The target is the addiction module antidote protein of the HigA family, from Pseudomonadota.

Target sequence: MIMHKPPHPGSILREDILPELNLSVTEAAKQLGVSRVALSRLINEKSAISPEMALKIENWLGVENGGRAELWAGMQLDYDMWNARLAA

Starting nanobody (VHH), numbered sequentially along the chain: QVQLQESGGGLVQAGGSLRLSCTTSGFTLKLGAMSWFRQAPGEEREFVGEITYKGGTTRYADSVKGRFTISRDNAKNTFYLQMNSLKTEDTAVYYCARKLYYSDSYSERWYDPWGQGTQVTVSS

The predicted pose of the binder on its target:
């Protein structure tokens, strides 16, 4: 059983993916096909990953590089469930 | 398509040594770790150890600390599990798996893909 808080998916983008790709938020948003504001909210953990955003990440990174949409949606589910259980 | 291929398994006497290899291909973003697991018959798959892509940091299950060492050869896209002082309890199928992102959480969704496994048998 997991005893550690799962990461918000936005933190993976902010701390791992954008730095590895050497992209600014603006450049990444353009590549993803979303507004800079939408991406900024996600990477600052102020919004959740929707199924639509998960599919955009899949198209952007490719499944071979960890972009599978179900992975990203699942990360959001893990984060949401951890927080929901903590509040109960 | 992402591929992981284990090799190096076999039969070895207790106290002996064996080196497993995991050759990787088909991906360019290397953000998490490469992990080794093992599964004995009738048991759940057990974490053995891992090496992170960033920094090359290793960690090991308590049952193998001091006996097993993980290393990598970036030029060959290959990761190794050096197993020393082998015990009959180490008998298992050994799997490598790519951990997509570094995380302390145990979710199986973090591992994609898994290798097909290589048998290690330690006889007394």
């Amino acid at each position: 059983m997991i005893m550690h808080k799962p990461p918000h998916p936005g933190s993976i983008l902010r701390e791992d993916i954008l730095p590895e790709l050497n992209l600014s938020v603006t450049e990444a948003a353009k590549q993803l096909g979303v507004s800079r504001v939408a991406l900024s909210r996600l990477i600052n953990e102020k919004s959740a990953i929707s199924p639509e955003m998960a599919l955009k990440i899949e198209n952007w990174l490719g499944v071979e590089n960890g972009g599978r949409a179900e992975l990203w949606a699942g990360m959001q589910l893990d984060y949401d469930m951890w927080n929901a259980r903590l509040a109960a | 398509q992402v591929q992981l291929q284990e090799s190096g398994g076999g039969l070895v006497q207790a106290g002996g040594s064996l080196r497993l290899s995991c050759t990787t291909s088909g991906f360019t973003l290397k953000l998490g770790a490469m992990s080794w697991f093992r599964q004995a018959p009738g048991e759940e798959r057990e974490f053995v150890g891992e090496i992170t892509y960033k920094g090359g940091t290793t960690r090991y299950a308590d049952s193998v600390k001091g006996r097993f060492t993980i290393s990598r050869d970036n030029a060959k896209n290959t990761f190794y599990l050096q197993m020393n002082s082998l015990k009959t309890e180490d008998t298992a199928v050994y799997y490598c798996a790519r951990k997509l992102y570094y995380s302390d959480s145990y979710s199986e969704r973090w591992y994609d893909p898994w290798g097909q496994g290589t048998q290690v048998t330690v006889s007394s």

All structures and binding outcomes described here are computed predictions, not measurements.

The first design carries p.Thr28His in the binder's CDR1, where Thr28 hydrogen-bonds to target Asn65 through both backbone and side chain. Predicted affinity decreases sharply against the starting design. His28 cannot be placed with confidence, so any explanation is tentative, but the imidazole ring may be too bulky for a spot that suits a small hydroxyl side chain.

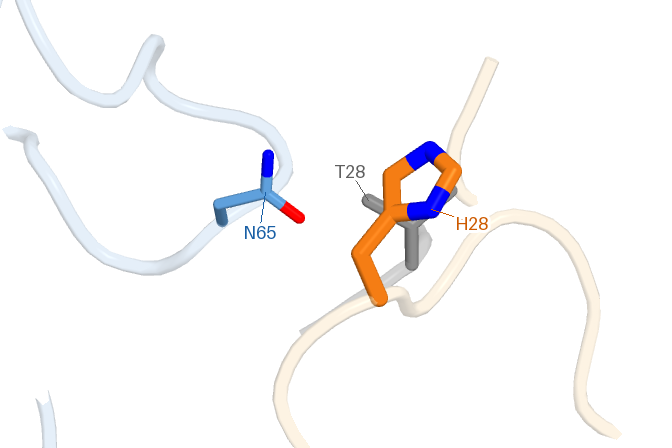
The p.Thr28His site beside target Asn65, with the old side chain in gray, the new one in orange and the target in blue. These views use one predicted model apiece and draw its polar contacts as dashes; a bond that most other predictions lack is treated as absent in the text.

In CDR3, p.Arg109Phe replaces an arginine that lies against target Leu71 and Gly74 and forms a salt bridge with target Asp78. This design is predicted to bind more weakly than the starting one. Phe109 rests against Asp78 but cannot pair with its charge, which probably accounts for the loss.

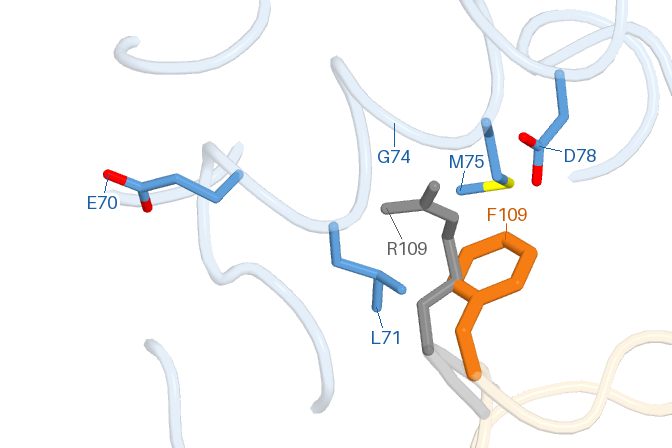
The p.Arg109Phe site with target Leu71, Gly74 and Asp78.

The mutation p.Tyr101Phe removes a hydroxyl from CDR3. Tyr101 sits among target Ile12, Ile17 and Trp72 and hydrogen-bonds to the backbone of target Gly66. Computed binding goes up, making this the best design so far. Phe101 gives up the hydrogen bond, keeps the hydrophobic contacts and adds target Leu71. Elsewhere, binder Tyr102 gains a backbone hydrogen bond to target Asp16, while binder Asp112 loses its salt bridge to target Arg68. This largely nonpolar pocket seems to prefer a plain ring, and Phe101 is carried forward.

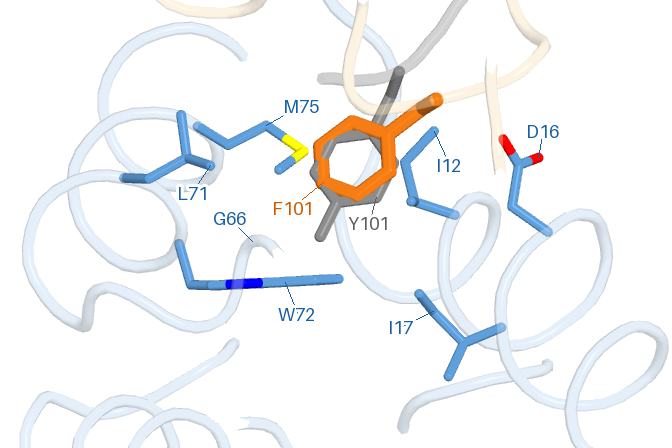
The p.Tyr101Phe site among target Ile12, Ile17, Gly66, Leu71 and Trp72.

Next, p.Ser105Tyr enlarges a CDR3 serine that only grazes target His4. Predicted affinity is essentially unchanged, and the mutation is not kept. Tyr105 lies along target Lys5, Pro6 and Pro7 and hydrogen-bonds to target Asp78. Losses elsewhere may offset these gains, since binder Leu31 and Phe101 leave target Ile17 and binder Tyr106 leaves target Pro6.

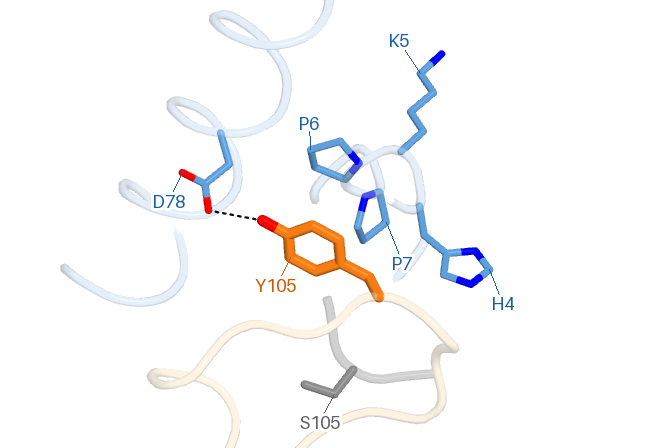
The p.Ser105Tyr site with target His4, Lys5, Pro6, Pro7 and Asp78.

Binder Ser103, in CDR3, makes only glancing contact with target Ile12, Glu15 and Asp16. With p.Ser103Phe, the design underperforms the best design so far in silico. The new ring reaches target Pro7 and Ile12, but binder Tyr106 loses target Pro6 and Pro7, and binder Tyr102 loses its bond to target Asp16. The phenylalanine likely makes room for itself at the expense of its neighbours in the loop.

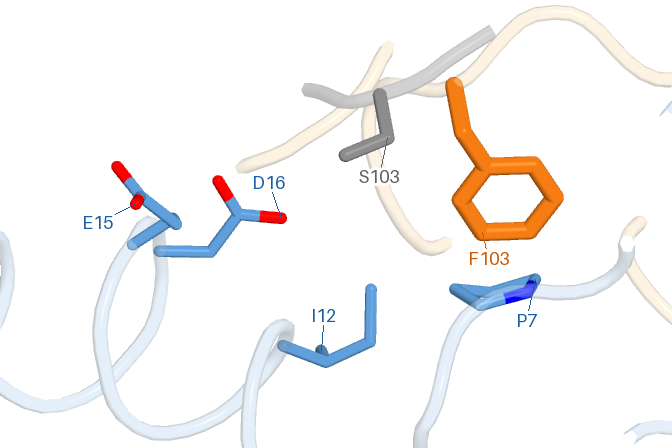
The p.Ser103Phe site with target Pro7, Ile12, Glu15 and Asp16.

Back in CDR1, p.Lys30Arg swaps one positive side chain for another at a position that scarcely reaches target Glu20. Predicted affinity increases. Arg30 has similarly marginal contact with Glu20, while over in CDR3, binder Tyr106 gains a backbone-to-backbone hydrogen bond with target Met3. The local contacts do not explain the improvement. The best design so far is now p.Lys30Arg + p.Tyr101Phe, and both mutations are carried forward.

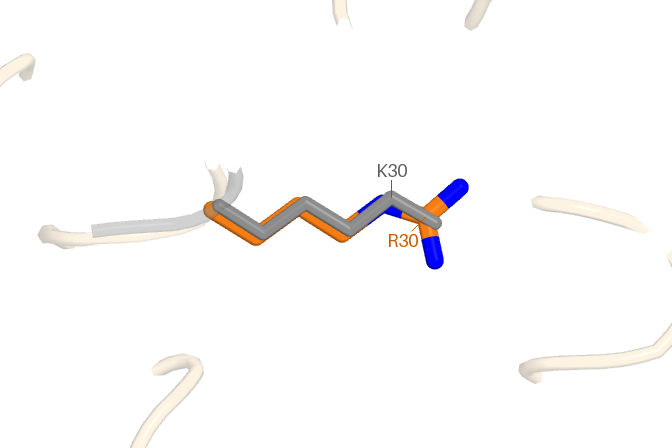
The p.Lys30Arg site, with no target residue near enough to be drawn.

The mutation p.Tyr106Phe alters a CDR3 residue that contacts target Ile2, His4, Pro6, Pro7, Met75 and Asp78. Its backbone pairs with those of target Met3 and His4, and its hydroxyl bonds to Asp78. Computed binding goes down steeply. Phe106 holds no stable contact with the target, and binder Ser103 and Ser105 lose their hydrogen bonds to target Asp16 and His4, respectively. The hydroxyl appears to anchor the ring and, through it, this stretch of the loop.

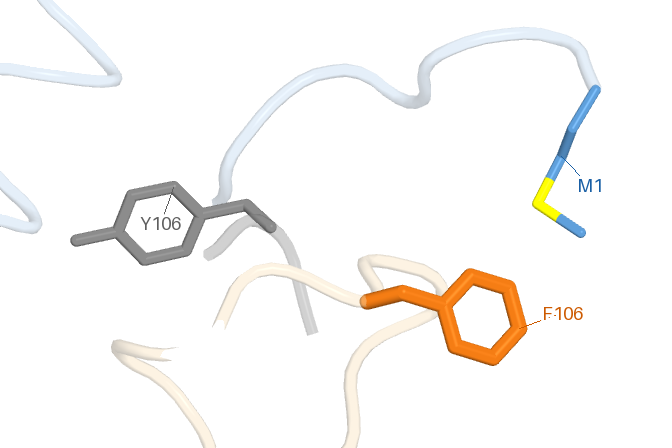
The p.Tyr106Phe site with target Met1, the old binder superimposed on the new pose.

With p.Leu31Ile, a CDR1 leucine that rests against target Ile17 and Glu20 becomes its isomer. The change is predicted to impair binding severely. Ile31 touches target Asp16 and Glu20 but no longer Ile17, and binder Ser105 and Tyr106 lose some of their contacts near the target's N-terminus. Branching closer to the backbone probably keeps the side chain from reaching its hydrophobic partner and leaves it against acidic residues.

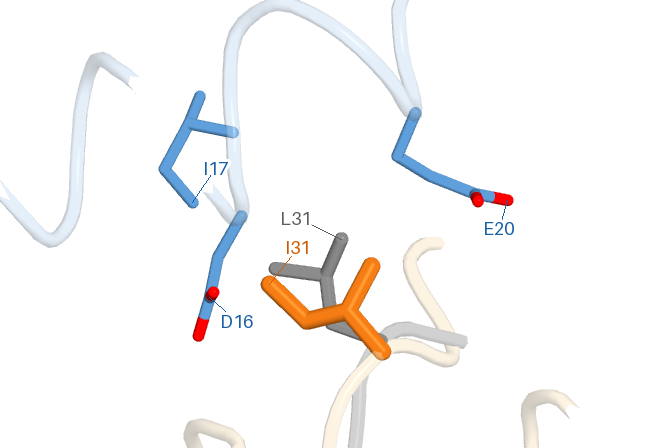
The p.Leu31Ile site with target Asp16, Ile17 and Glu20.

The mutation p.Ser105Tyr is now made in the design containing Arg30, where the backbone of binder Ser105 hydrogen-bonds to target His4. Here predicted affinity decreases. Tyr105 spreads over target His4 through Pro7 and bonds to target Asp78, but the backbone bond to His4 disappears, as do the bonds from binder Ser103 to target Asp16. The same mutation was neutral before, plausibly because the serine then had no such bond to lose.

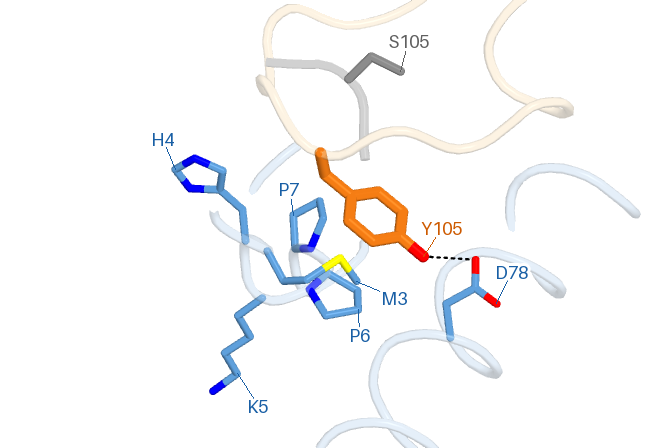
The p.Ser105Tyr site with target Met3 through Pro7 and Asp78.

Binder Tyr102, in CDR3, meets target Asp16 through a backbone hydrogen bond, and p.Tyr102Asn gives it a smaller polar side chain. The design is predicted to bind more weakly. Asn102 retains the backbone bond, although neighbouring Ser103 loses its side-chain bond to Asp16. The tyrosine may help shape the loop without its ring engaging the target.

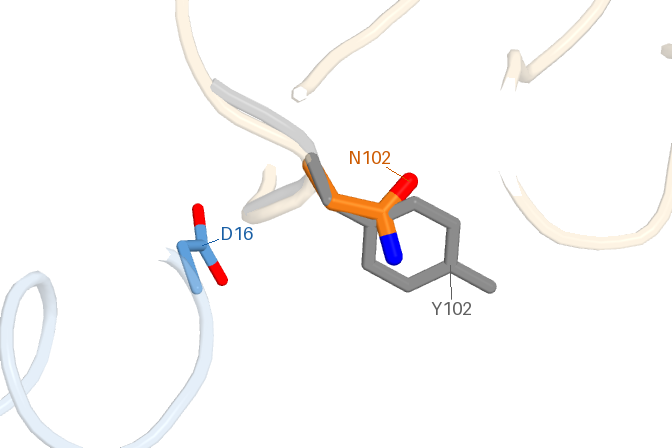
The p.Tyr102Asn site beside target Asp16.

The mutation p.Arg109Glu reverses the charge of the CDR3 residue that forms the salt bridge with target Asp78. A large decrease in predicted affinity follows. Glu109 merely brushes target Leu71, and the hydrogen bonds from binder Ser103 and Ser105 to the target are lost. Repulsion from Asp78 is the likely cause, which fits the milder loss seen with neutral phenylalanine in the starting design.

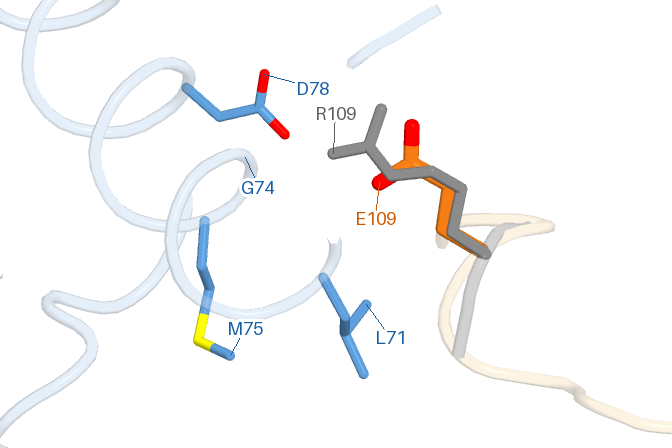
The p.Arg109Glu site with target Leu71, Gly74, Met75 and Asp78.

In p.Ser105Gln, a longer polar side chain replaces the serine whose backbone bonds to target His4. This design underperforms the best design so far by a wide margin in silico. Gln105 touches His4 without the hydrogen bond, binder Ser103 loses its bonds to target Asp16, and binder Tyr106 no longer pairs with target Met3. As with tyrosine, a larger side chain seems to disturb the backbone's fit, and glutamine offers little new contact in return.

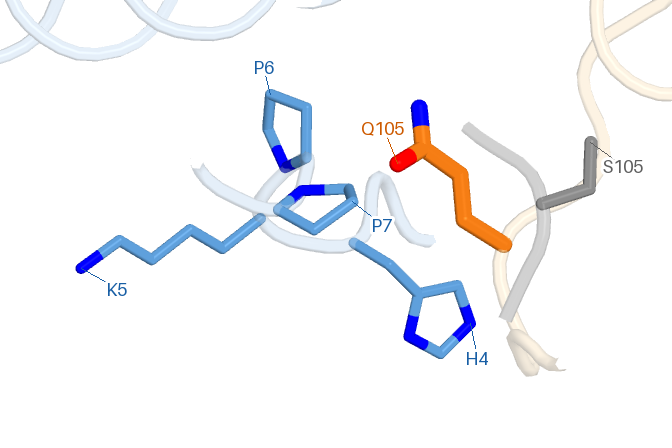
The p.Ser105Gln site with target His4 through Pro7, the old binder superimposed on the new pose.

The mutation p.Phe101Trp enlarges the ring that sits among target Ile12, Asp16, Ile17, Leu71 and Trp72. Computed binding goes down markedly. Trp101 gains target Met75 but leaves Asp16 and Ile17, while binder Ser105 and Tyr106 lose backbone bonds to target His4 and Met3, respectively. The indole is probably too large to sit as phenylalanine does, and so shifts the rest of CDR3.

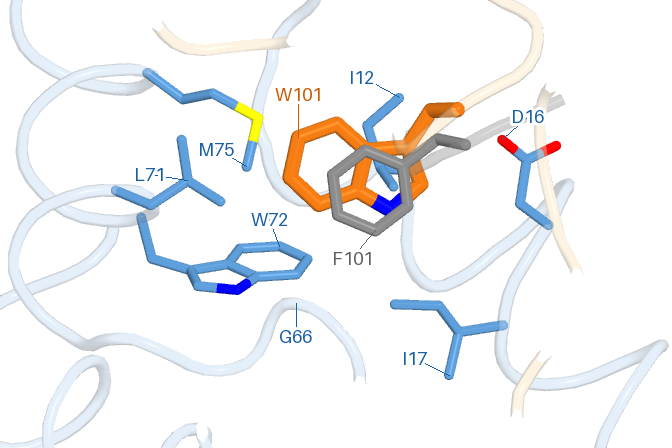
The p.Phe101Trp site among target Ile12, Asp16, Ile17, Leu71, Trp72 and Met75.

One position earlier in CDR3, p.Leu100Ser shortens a leucine that lies against target Gly66. The result is predicted to bind much more weakly. Ser100 only skims target Gly66 and Leu71, and binder Tyr102 and Ser103 lose their backbone bonds to target Asp16. Leucine's nonpolar bulk presumably fills the space beside the glycine and supports the following part of the loop.

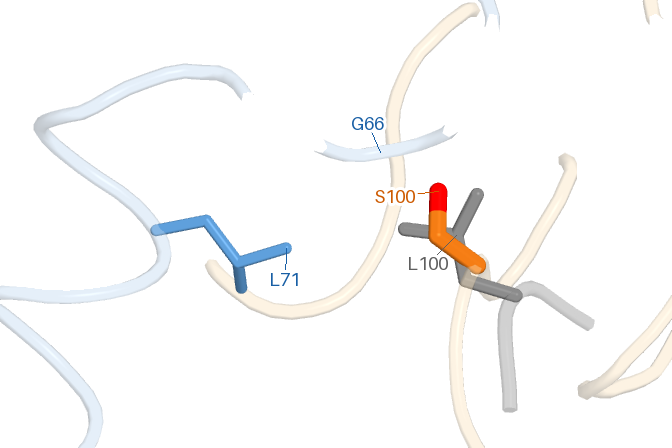
The p.Leu100Ser site with target Gly66 and Leu71.

With Arg30 in place, p.Phe101Tyr restores the starting residue in the pocket formed by target Ile12, Asp16, Ile17, Leu71 and Trp72. Predicted affinity decreases greatly. Tyr101 regains its hydrogen bond to the backbone of target Gly66 but loses contact with Asp16, and binder Tyr102 and Ser103 lose their bonds to that aspartate. Accommodating the hydroxyl apparently costs more than its bond returns, in agreement with the earlier comparison of these two rings.

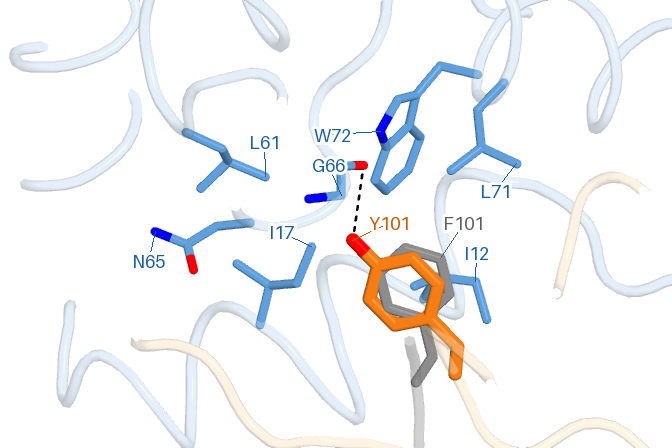
The p.Phe101Tyr site among target Ile12, Ile17, Gly66, Leu71 and Trp72.

The mutation p.Tyr102Phe keeps the ring but removes the hydroxyl of the residue whose backbone bonds to target Asp16. It is predicted to impair binding strongly. Phe102 keeps that bond, yet binder Leu31 leaves target Ile17, and binder Ser105 and Tyr106 lose backbone bonds near the target's N-terminus. The effect seems indirect, as the contacts at position 102 do not account for it.

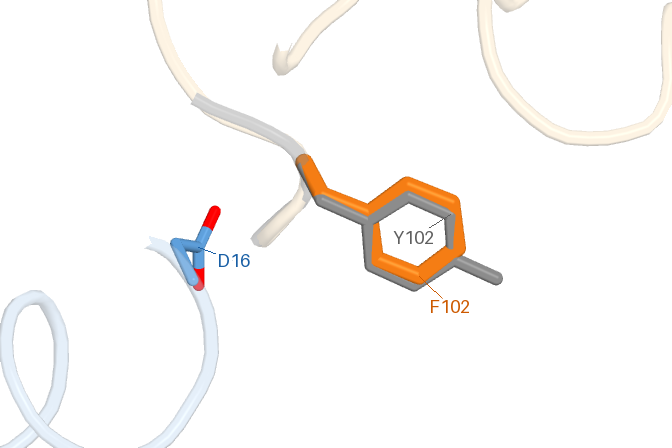
The p.Tyr102Phe site beside target Asp16.

At the same position, p.Tyr102Lys introduces a positive charge where the tyrosine's backbone bonds to target Asp16. Computed binding goes down. Lys102 preserves the backbone bond but forms no salt bridge with target Asp16 or Glu20, and the unchanged contacts leave the loss unexplained. Lysine and asparagine both cost less than phenylalanine, which hints that polarity matters here.

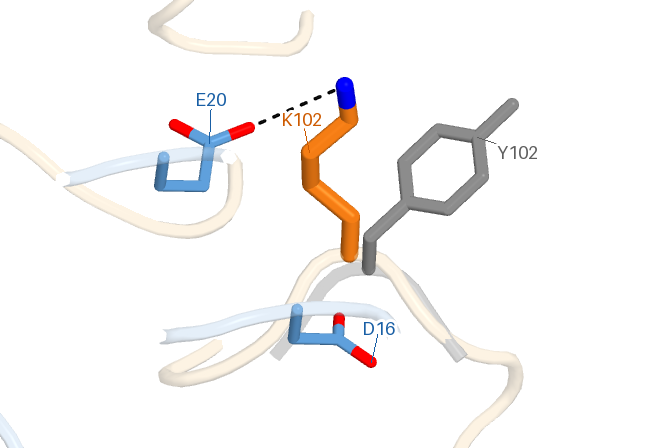
The p.Tyr102Lys site with target Asp16 and Glu20.

The best design overall is p.Lys30Arg + p.Tyr101Phe. It is predicted to bind much more tightly than the starting nanobody, and its interface is modelled with confidence.

Final sequence: QVQLQESGGGLVQAGGSLRLSCTTSGFTLRLGAMSWFRQAPGEEREFVGEITYKGGTTRYADSVKGRFTISRDNAKNTFYLQMNSLKTEDTAVYYCARKLFYSDSYSERWYDPWGQGTQVTVSS

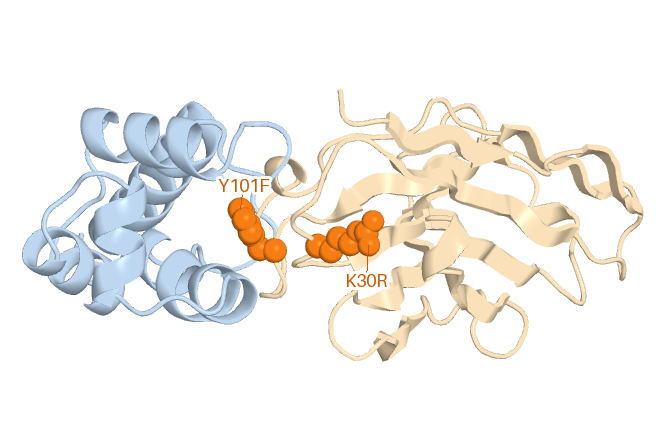
The whole final complex, with the target in pale blue, the binder in pale orange and the side chains from p.Lys30Arg + p.Tyr101Phe as orange spheres.

Against this target, the predictions favor a CDR3 that combines a closely fitted hydrophobic core with specific polar anchors. Binder position 101 does best with phenylalanine, rather than tyrosine or tryptophan, in the pocket of target Ile12, Ile17, Leu71 and Trp72. Position 106 favors tyrosine, with its ring along the target's N-terminal segment and its hydroxyl on target Asp78, and position 109 favors arginine paired with that same aspartate. Leucine suits position 100, beside target Gly66. Binder Trp110 also covers target Pro7, Ile12 and Met75, although no design tests it.

Between these anchors, the predictions favor tyrosine at binder position 102 and small serines at 103 and 105, which maintain hydrogen bonds to target Asp16 and His4. In CDR1, they favor Thr28 bonded to target Asn65, Leu31 reaching target Ile17 and, for reasons that remain unclear, arginine at position 30.

The changes to avoid in the binder are added bulk at 28, 103 or 105, a small polar residue at 100, isoleucine at 31, loss of the hydroxyl at 102 or 106, and removal or reversal of the charge at 109. New side-chain contacts tend not to raise predicted affinity when they come at the cost of the loop's existing hydrogen bonds to target Met3, His4 and Asp16.